Designing an antibody Fv against a Subtercola boreus transposase

This site on the Subtercola boreus transposase poses a mixed chemical problem. Acidic loop residues lie beside hydrophobic side chains, arginines and short strands, so a binder has to cover oily surface without leaving charged or polar groups stranded away from water.

Target sequence: MVGEPETLSAFELDLDNELITYDPKPKKARAWVRYGGRPMKVNVYVLAFTADAVRIRWVNREKNRQEAWVWRPAVENAPWVEL

Starting design: VH: QVQLQQSGSEMARPGASVKLPCKASGDLLIYRYFHWVKQRHGHGPEWIGNINTRRDYTNYAEKFKNKVTLTVDRSSRTVYMHLSRLTSEDSAVYYCTRSENQTRLKYWGQGTSLTVSS VL: DILMTQTPLSLPVSLGDQASISCRSSQNLLDYDGQNYLEWYLQRPGQSPKLLIYKASNRESGVPDRFSGSGSGTDFTLKISRVEAEDLGIYYCFQSLFLPRTFGGGTKLEIK

Structure prediction before any mutation:
Amino acid sequence: MVGEPETLSAFELDLDNELITYDPKPKKARAWVRYGGRPMKVNVYVLAFTADAVRIRWVNREKNRQEAWVWRPAVENAPWVEL
Amino acid sequence: QVQLQQSGSEMARPGASVKLPCKASGDLLIYRYFHWVKQRHGHGPEWIGNINTRRDYTNYAEKFKNKVTLTVDRSSRTVYMHLSRLTSEDSAVYYCTRSENQTRLKYWGQGTSLTVSS
Amino acid sequence: DILMTQTPLSLPVSLGDQASISCRSSQNLLDYDGQNYLEWYLQRPGQSPKLLIYKASNRESGVPDRFSGSGSGTDFTLKISRVEAEDLGIYYCFQSLFLPRTFGGGTKLEIK
């Protein structure tokens, strides 16, 4: 059973003072995500960003769409890795 | 009551650089997005980019990425737009504007008219 | 870049007329929060742009109720129920969702 990925909260994103900006052509990257505290690196699309954070989208091993907000350092400009 | 104070007119020669100020009053500069807009005479406005003054985080339209640098001096509550390698194409009015806590551009400076001529 | 297409380019009116201005976005401006990130600005000659409408349909404080915005997704409309002299100028739509943020080409509201 796959749990939900950890995502930054609205408070952590500081949405009262931040602007979310979308990339009209989401870019491929690799990113660290967490499931119940367990880190793993996944192939992602970078959808949106603030000054400190990035919204990413990926597909898990069960082919379900996942999304999360992560801090910018979690995202690496690296080519996708095959399953 | 937010006022954005810009210089009225600037003159420059081709190849030079200029630094356009936008001084904010009435509000703390921290935790705010300031945007810059170019408008050539007889044309519509064009969004250049923005700066988050808490982190000095910037976003630029691709066409301005190698022309424009945005900075902030917190001690003077001033945002600056640096334009480099000026040409006659850079002759325009440049507005600074601050977004409200939503994405809307509510507060506008009066604009700086930049003329680039030999 | 997101293309914002306004029609008409010029809109001649008599004072008291109804006016309608259209804006079409090349991409959907409706975000996950259910809001359309589309704004309308008026620029009078020699002045900075002035915000009229935000999130497609919300009037900014101090804007007369003769201004109304509508639409969703890619198609948006600004209506002025009874044009007054102070309403003359150039109207711009603006998308505030995507990088870069982009203005429409403008619609000049002018006297016949």
């Amino acid at each position: 059973m796959v749990g939900e990925p950890e995502t930054l909260s609205a408070f952590e994103l500081d949405l009262d003072n931040e602007l979310i900006t979308y990339d009209p052509k989401p870019k491929k990257a690799r990113a660290w995500v967490r499931y119940g505290g367990r880190p793993m690196k996944v192939n992602v699309y970078v959808l949106a960003f603030t000054a400190d954070a990035v919204r990413i989208r990926w597909v898990n091993r069960e082919k379900n769409r996942q999304e999360a907000w992560v801090w910018r350092p979690a995202v690496e400009n690296a080519p996708w890795v095959e399953l | 009551q937010v006022q954005l104070q810009q210089s009225g007119s600037e003159m420059a020669r081709p190849g030079a650089s200029v630094k356009l100020p936008c001084k904010a009053s009435g509000d703390l500069l921290i935790y705010r997005y300031f945007h810059w807009v170019k408008q050539r005479h007889g044309h519509g406005p064009e969004w250049i980019g923005n700066i988050n003054t808490r982190r000095d985080y910037t976003n630029y339209a691709e066409k301005f990425k190698n022309k424009v640098t945005l900075t902030v001096d917190r001690s003077s509550r001033t945002v600056y737009m640096h334009l480099s390698r000026l040409t006659s194409e850079d002759s325009a009015v440049y507005y600074c504007t601050r977004s409200e806590n939503q994405t809307r551009l509510k507060y506008w400076g009066q604009g700086t008219s930049l003329t680039v001529s030999s | 870049d997101i293309l914002m297409t306004q029609t008409p380019l010029s809109l001649p009116v008599s004072l008291g007329d109804q006016a309608s201005i259209s804006c079409r976005s090349s991409q959907n401006l409706l975000d996950y929060d259910g809001q359309n990130y589309l704004e309308w600005y008026l620029q009078r000659p020699g002045q900075s742009p002035k915000l009229l409408i935000y999130k497609a349909s919300n009037r900014e404080s101090g804007v007369p109720d003769r201004f109304s915005g509508s639409g969703s997704g890619t198609d948006f409309t600004l209506k002025i129920s009874r044009v007054e002299a102070e309403d003359l100028g150039i109207y711009y739509c603006f998308q505030s969702l995507f990088l870069p943020r982009t203005f429409g080409g403008g619609t000049k509201l002018e006297i016949k």

All structures and binding outcomes here come from computational prediction, not from measurement. Binder residues carry H: for the heavy chain or L: for the light chain, and target residues have no prefix. Numbering runs sequentially along each chain.

1. What does H:R32S + H:R55L + H:Y57V do in CDR-H1 and CDR-H2? Result: The variant ranks far below the starting design. In that design, H:R55 forms a salt bridge with D52, H:Y57 lies against T50 and A51 and hydrogen-bonds to R72, and H:R32 grazes N17. The variant cannot be placed reliably. Losing both positive charge and aromatic surface is a plausible cause, but no single swap can be blamed.

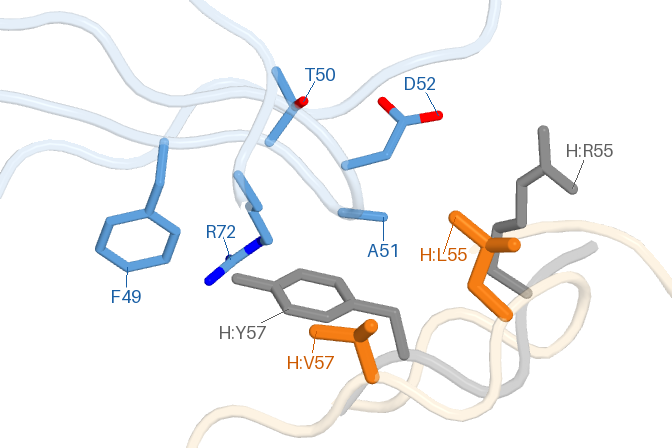
H:R55L and H:Y57V near A51, D52 and R72, with old side chains in gray, new ones in orange and target residues in blue. Only one of the repeated predictions is pictured each time, with dashes for its possible hydrogen bonds; the text goes by what most predictions agree on, which may be fewer bonds.

2. How does H:N101D + L:L99I + L:R101Q fare in the two CDR3 loops? Result: Predicted affinity falls sharply. Beforehand, L:R101 hydrogen-bonds to T21, L:L99 pairs its backbone with that of Y22, and H:N101 has no stable partner. No dependable binding mode emerges afterward. Adding an acid while removing a base may suit this acidic site poorly.

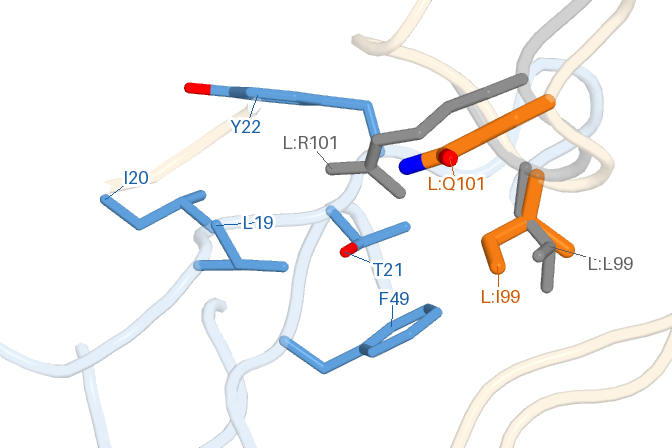
L:L99I and L:R101Q beside L19, T21 and Y22.

3. What follows from H:Y31W + L:Y32W + L:L97V, in the CDR1 loops and CDR-L3? Result: The ranking is about level, and the starting design stays. H:W31 gains contact with N17, while L:W32 trades the tyrosine's contact with R55 for a backbone hydrogen bond to Y22. L:V97 holds Y22 as leucine does, and L:R101 adds a bond to the I20 backbone. These rearrangements bring no evident net benefit.

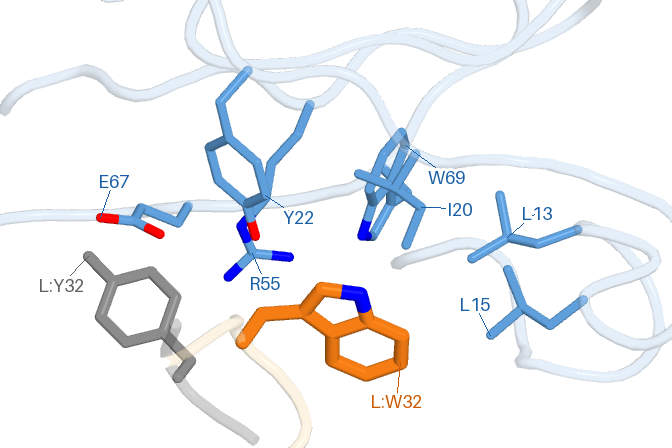
L:Y32W among I20, Y22, R55 and W69.

4. What happens with H:Y57F alone, in CDR-H2? Result: It ranks higher and becomes the running best. Removing the hydroxyl costs the hydrogen bond to R72, but the ring still rests against T50, A51 and R72. It now also meets F49, as does H:N59. This patch appears to value nonpolar contact above that hydrogen bond.

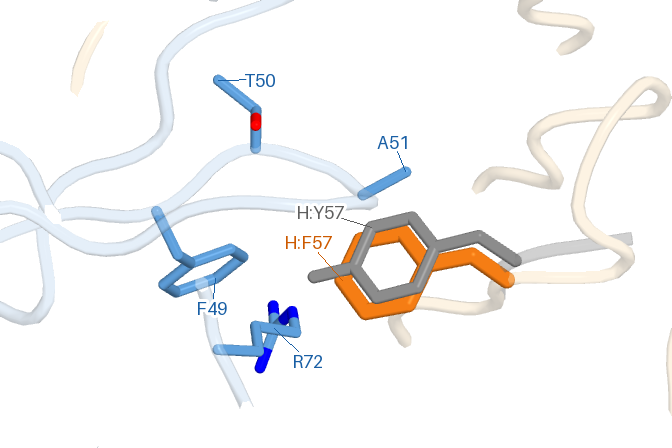
H:Y57F with F49, T50, A51 and R72.

5. Where does H:Y33H + H:N101Y + L:Y32D, spanning CDR-H1, CDR-H3 and CDR-L1, rank? Result: Far below the running best. H:H33 keeps contact with L19 and bonds to the N17 backbone, but loses the tyrosine's hold on E18. H:Y101 only brushes D16, like the asparagine before it. L:Y32 hydrogen-bonds to E67 in the running best, whereas L:D32 puts a negative charge near that acid. The repulsion and the loss at E18 may outweigh the aspartate's new salt bridge with R55.

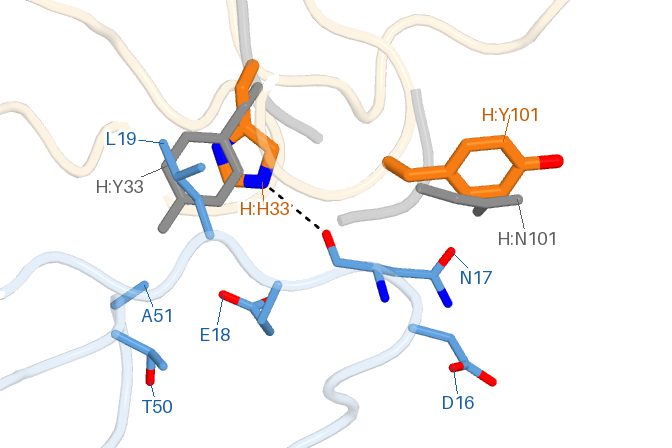
H:Y33H and H:N101Y near D16, N17, E18 and L19.

6. What is the effect of H:N59F + L:L99M + L:R101A, in CDR-H2 and CDR-L3? Result: The set is predicted to be very harmful. The original residues touch F49, pair with the Y22 backbone and hydrogen-bond to T21, respectively. Alanine cannot supply the arginine's side-chain bond, but the new complex is too uncertain to show which change matters.

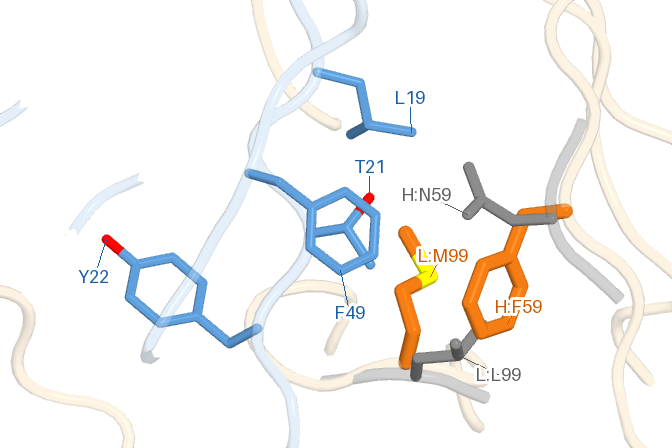
L:L99M and H:N59F around T21, Y22 and F49.

7. How does the design respond to H:R55G + L:L97G, in the same loops? Result: It ranks much lower. Glycine removes the side chains that pair with D52 and lean on Y22, and no trustworthy pose remains. Extra flexibility might also unsettle the backbone bond from L:97 to Y22.

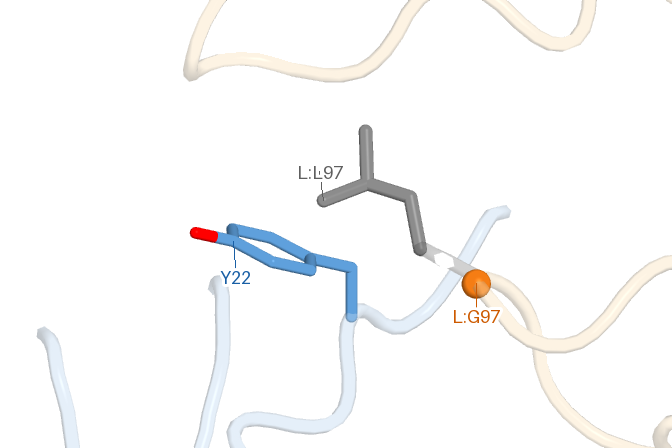
L:L97G next to Y22.

8. What comes of L:F98W + L:R101T, within CDR-L3? Result: A large drop in predicted affinity. L:W98 retains the phenylalanine's contacts with Y22 and P24 and adds D23. The short L:T101 loses the bond to T21 and finds no lasting partner. The arginine's removal looks the likelier cause, although the tryptophan is not tested separately.

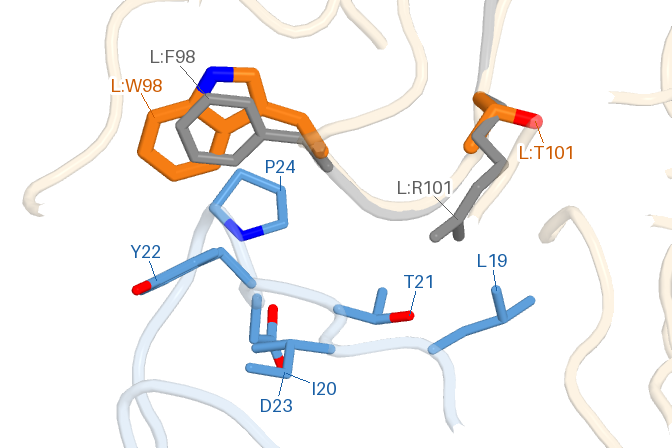
L:F98W and L:R101T along the target from L19 to P24.

9. What does H:N50G + H:S99G + L:L99P do across CDR-H2, CDR-H3 and CDR-L3? Result: The variant ranks far lower. H:N50 and H:S99 only skim L19, while L:L99 makes a backbone bond with Y22. Proline lacks an amide hydrogen and restricts the backbone, so it could disrupt that pairing, though there is no reliable structure to confirm this.

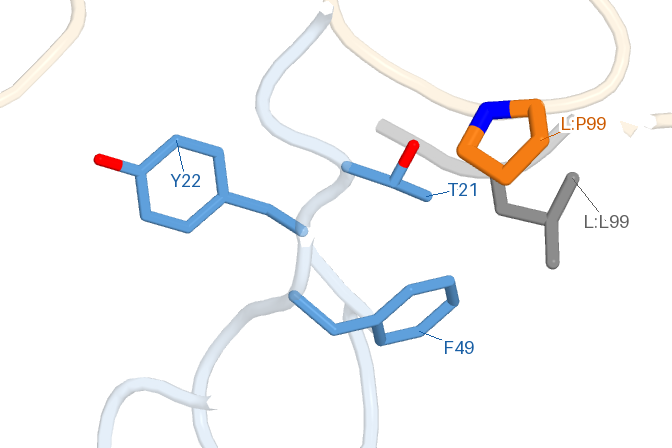
L:L99P near T21, Y22 and F49.

10. How does L:L99K + L:R101L fare in CDR-L3? Result: Predicted affinity falls. L:K99 preserves the backbone bond to Y22, but L:L101 gives up the bond to T21 and makes no consistent contact. This again suggests that L:101 benefits from a long side chain that donates hydrogen bonds.

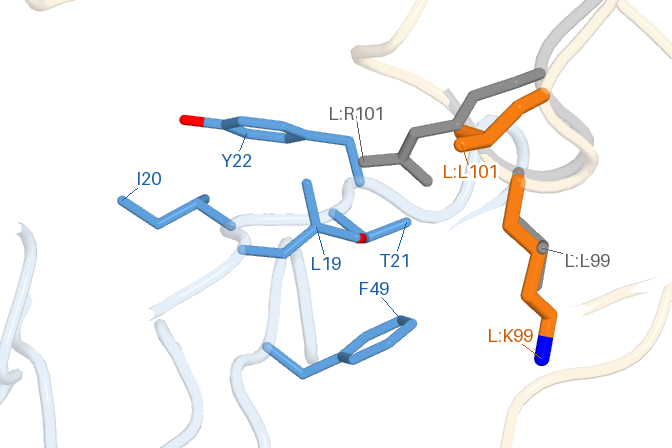
L:L99K and L:R101L beside L19, I20, T21 and Y22.

11. What follows from H:S99K + H:N101R + L:Y32F, in CDR-H3 and CDR-L1? Result: Predicted affinity rises, and all three swaps join the running best. Where serine hardly reaches the target, H:K99 lies against L19 and bonds to the backbones of D16 and E18. H:R101 turns a glancing contact with D16 into a salt bridge. L:F32 gives up E67 but keeps R55 and gains I20 and W69. Long cations plausibly suit the acidic stretch, and a plain ring the hydrophobic patch, but their separate contributions are unknown.

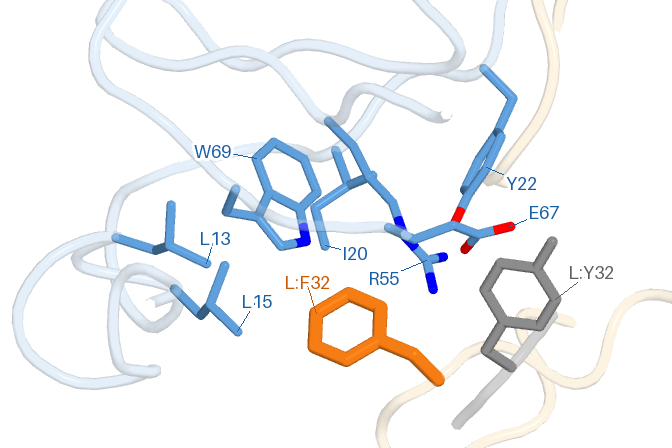
L:Y32F among I20, R55, E67 and W69.

12. What happens with L:D31W alone, in CDR-L1? Result: The swap is predicted to be strongly harmful. Aspartate hydrogen-bonds to Y22 and forms a salt bridge with R55. Tryptophan makes neither bond and lies against I20 and Y22. Its neighbour L:F32 loses I20 and W69, and H:K99 loses its bond to E18. The bulky ring seems to crowd out useful contacts.

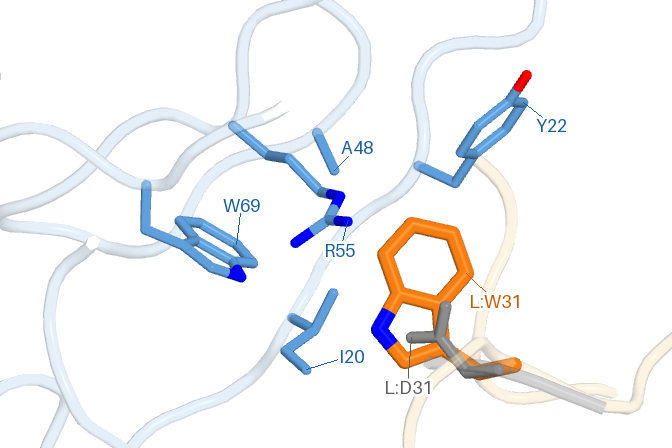
L:D31W with I20, Y22, R55 and W69.

13. Where does H:R101H + L:L97Y + L:R101E, in the CDR3 loops, rank? Result: Far beneath the running best. H:H101 loses the salt bridge with D16. L:E101 drops the arginine's bonds to I20 and T21 and scarcely reaches L19, while H:K99 also loses its bonds to the target backbone. Because L:Y97 maintains the contacts with Y22, the two arginine replacements are the more likely cause.

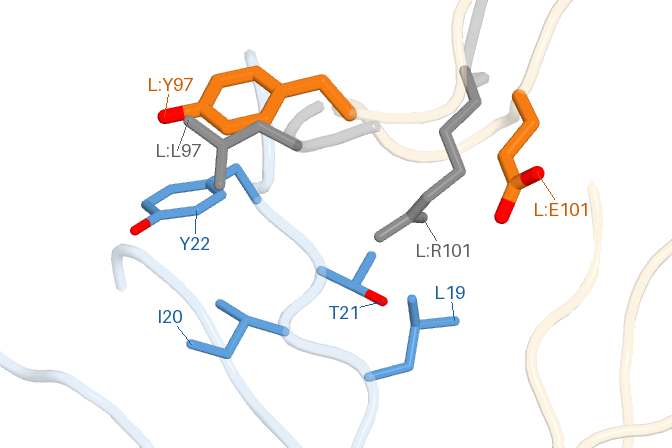
L:L97Y and L:R101E along L19, I20, T21 and Y22.

14. What is the effect of H:R32S + H:F57Y + H:K99S, one swap in each heavy-chain CDR? Result: Predicted affinity falls steeply. In the running best, H:R32 forms salt bridges with D14 and E18, H:F57 meets F49, and H:K99 grips the backbone at D16 and E18. The variant has no convincing placement. Serines are uncharged and probably too short for those roles, and tyrosine undoes an earlier gain.

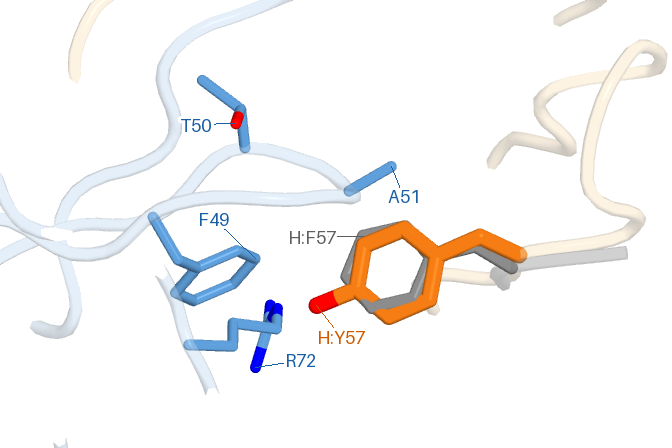
H:F57Y near F49, T50, A51 and R72, with the variant overlaid on the earlier design's pose.

15. What comes of L:D31S + L:L99S, in CDR-L1 and CDR-L3? Result: The pair is predicted to be helpful and is carried forward. L:S31 gives up the bonds to Y22 and R55 and merely grazes Y22, while L:S99 keeps the backbone pairing. H:R101 gains a bond to N17, but H:N59 and H:T103 lose touch with F49 and L19, respectively. These contacts do not readily explain the improvement. They do suggest that L:D31W suffers more from its bulk than from the missing aspartate.

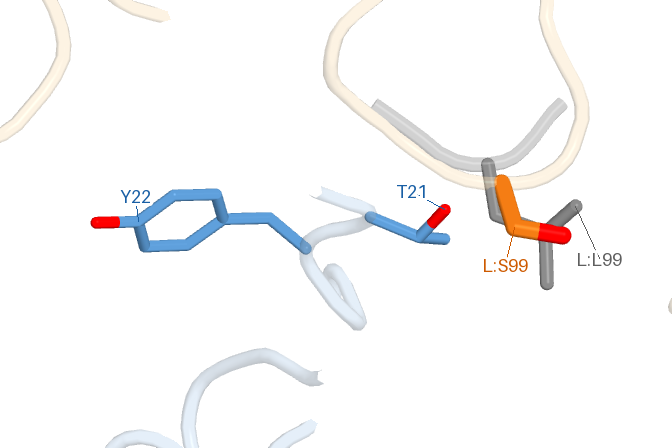
L:L99S beside T21 and Y22.

The best design overall carries H:Y57F + H:S99K + H:N101R + L:D31S + L:Y32F + L:L99S. It ranks far above the start, and its interface is predicted with confidence.

Final design: VH: QVQLQQSGSEMARPGASVKLPCKASGDLLIYRYFHWVKQRHGHGPEWIGNINTRRDFTNYAEKFKNKVTLTVDRSSRTVYMHLSRLTSEDSAVYYCTRKERQTRLKYWGQGTSLTVSS VL: DILMTQTPLSLPVSLGDQASISCRSSQNLLSFDGQNYLEWYLQRPGQSPKLLIYKASNRESGVPDRFSGSGSGTDFTLKISRVEAEDLGIYYCFQSLFSPRTFGGGTKLEIK

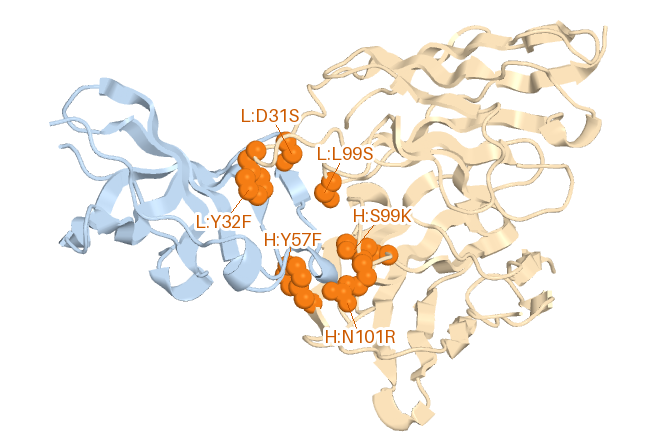
The whole final complex, with the target in pale blue, the binder in pale orange and side chains that differ from the start as orange spheres.

What does this target want from a binder? Around its acids, the predictions favor long, positive side chains: H:R32 at D14 and E18, H:R55 at D52, H:R101 at D16, and H:K99 at the nearby backbone. H:Y33 and H:N52 add hydrogen bonds to E18. On the hydrophobic patches the favored design uses phenylalanine, with H:F57 at F49, L:F32 at I20 and W69, and L:F98 at Y22 and P24. Only H:F57 is shown to help as a lone swap.

Along the strand at T21 and Y22, the predictions favor keeping L:R101. Every variant that replaces it ranks lower, although each also carries other swaps. L:97 and L:99 bond to Y22 through their backbones and keep that pairing with several different side chains, but glycine at L:97 and proline at L:99 look risky. The predictions also argue against tryptophan's bulk at L:31, an acid at L:32 beside E67, and stripping positive charge from the loops that face the target's acids.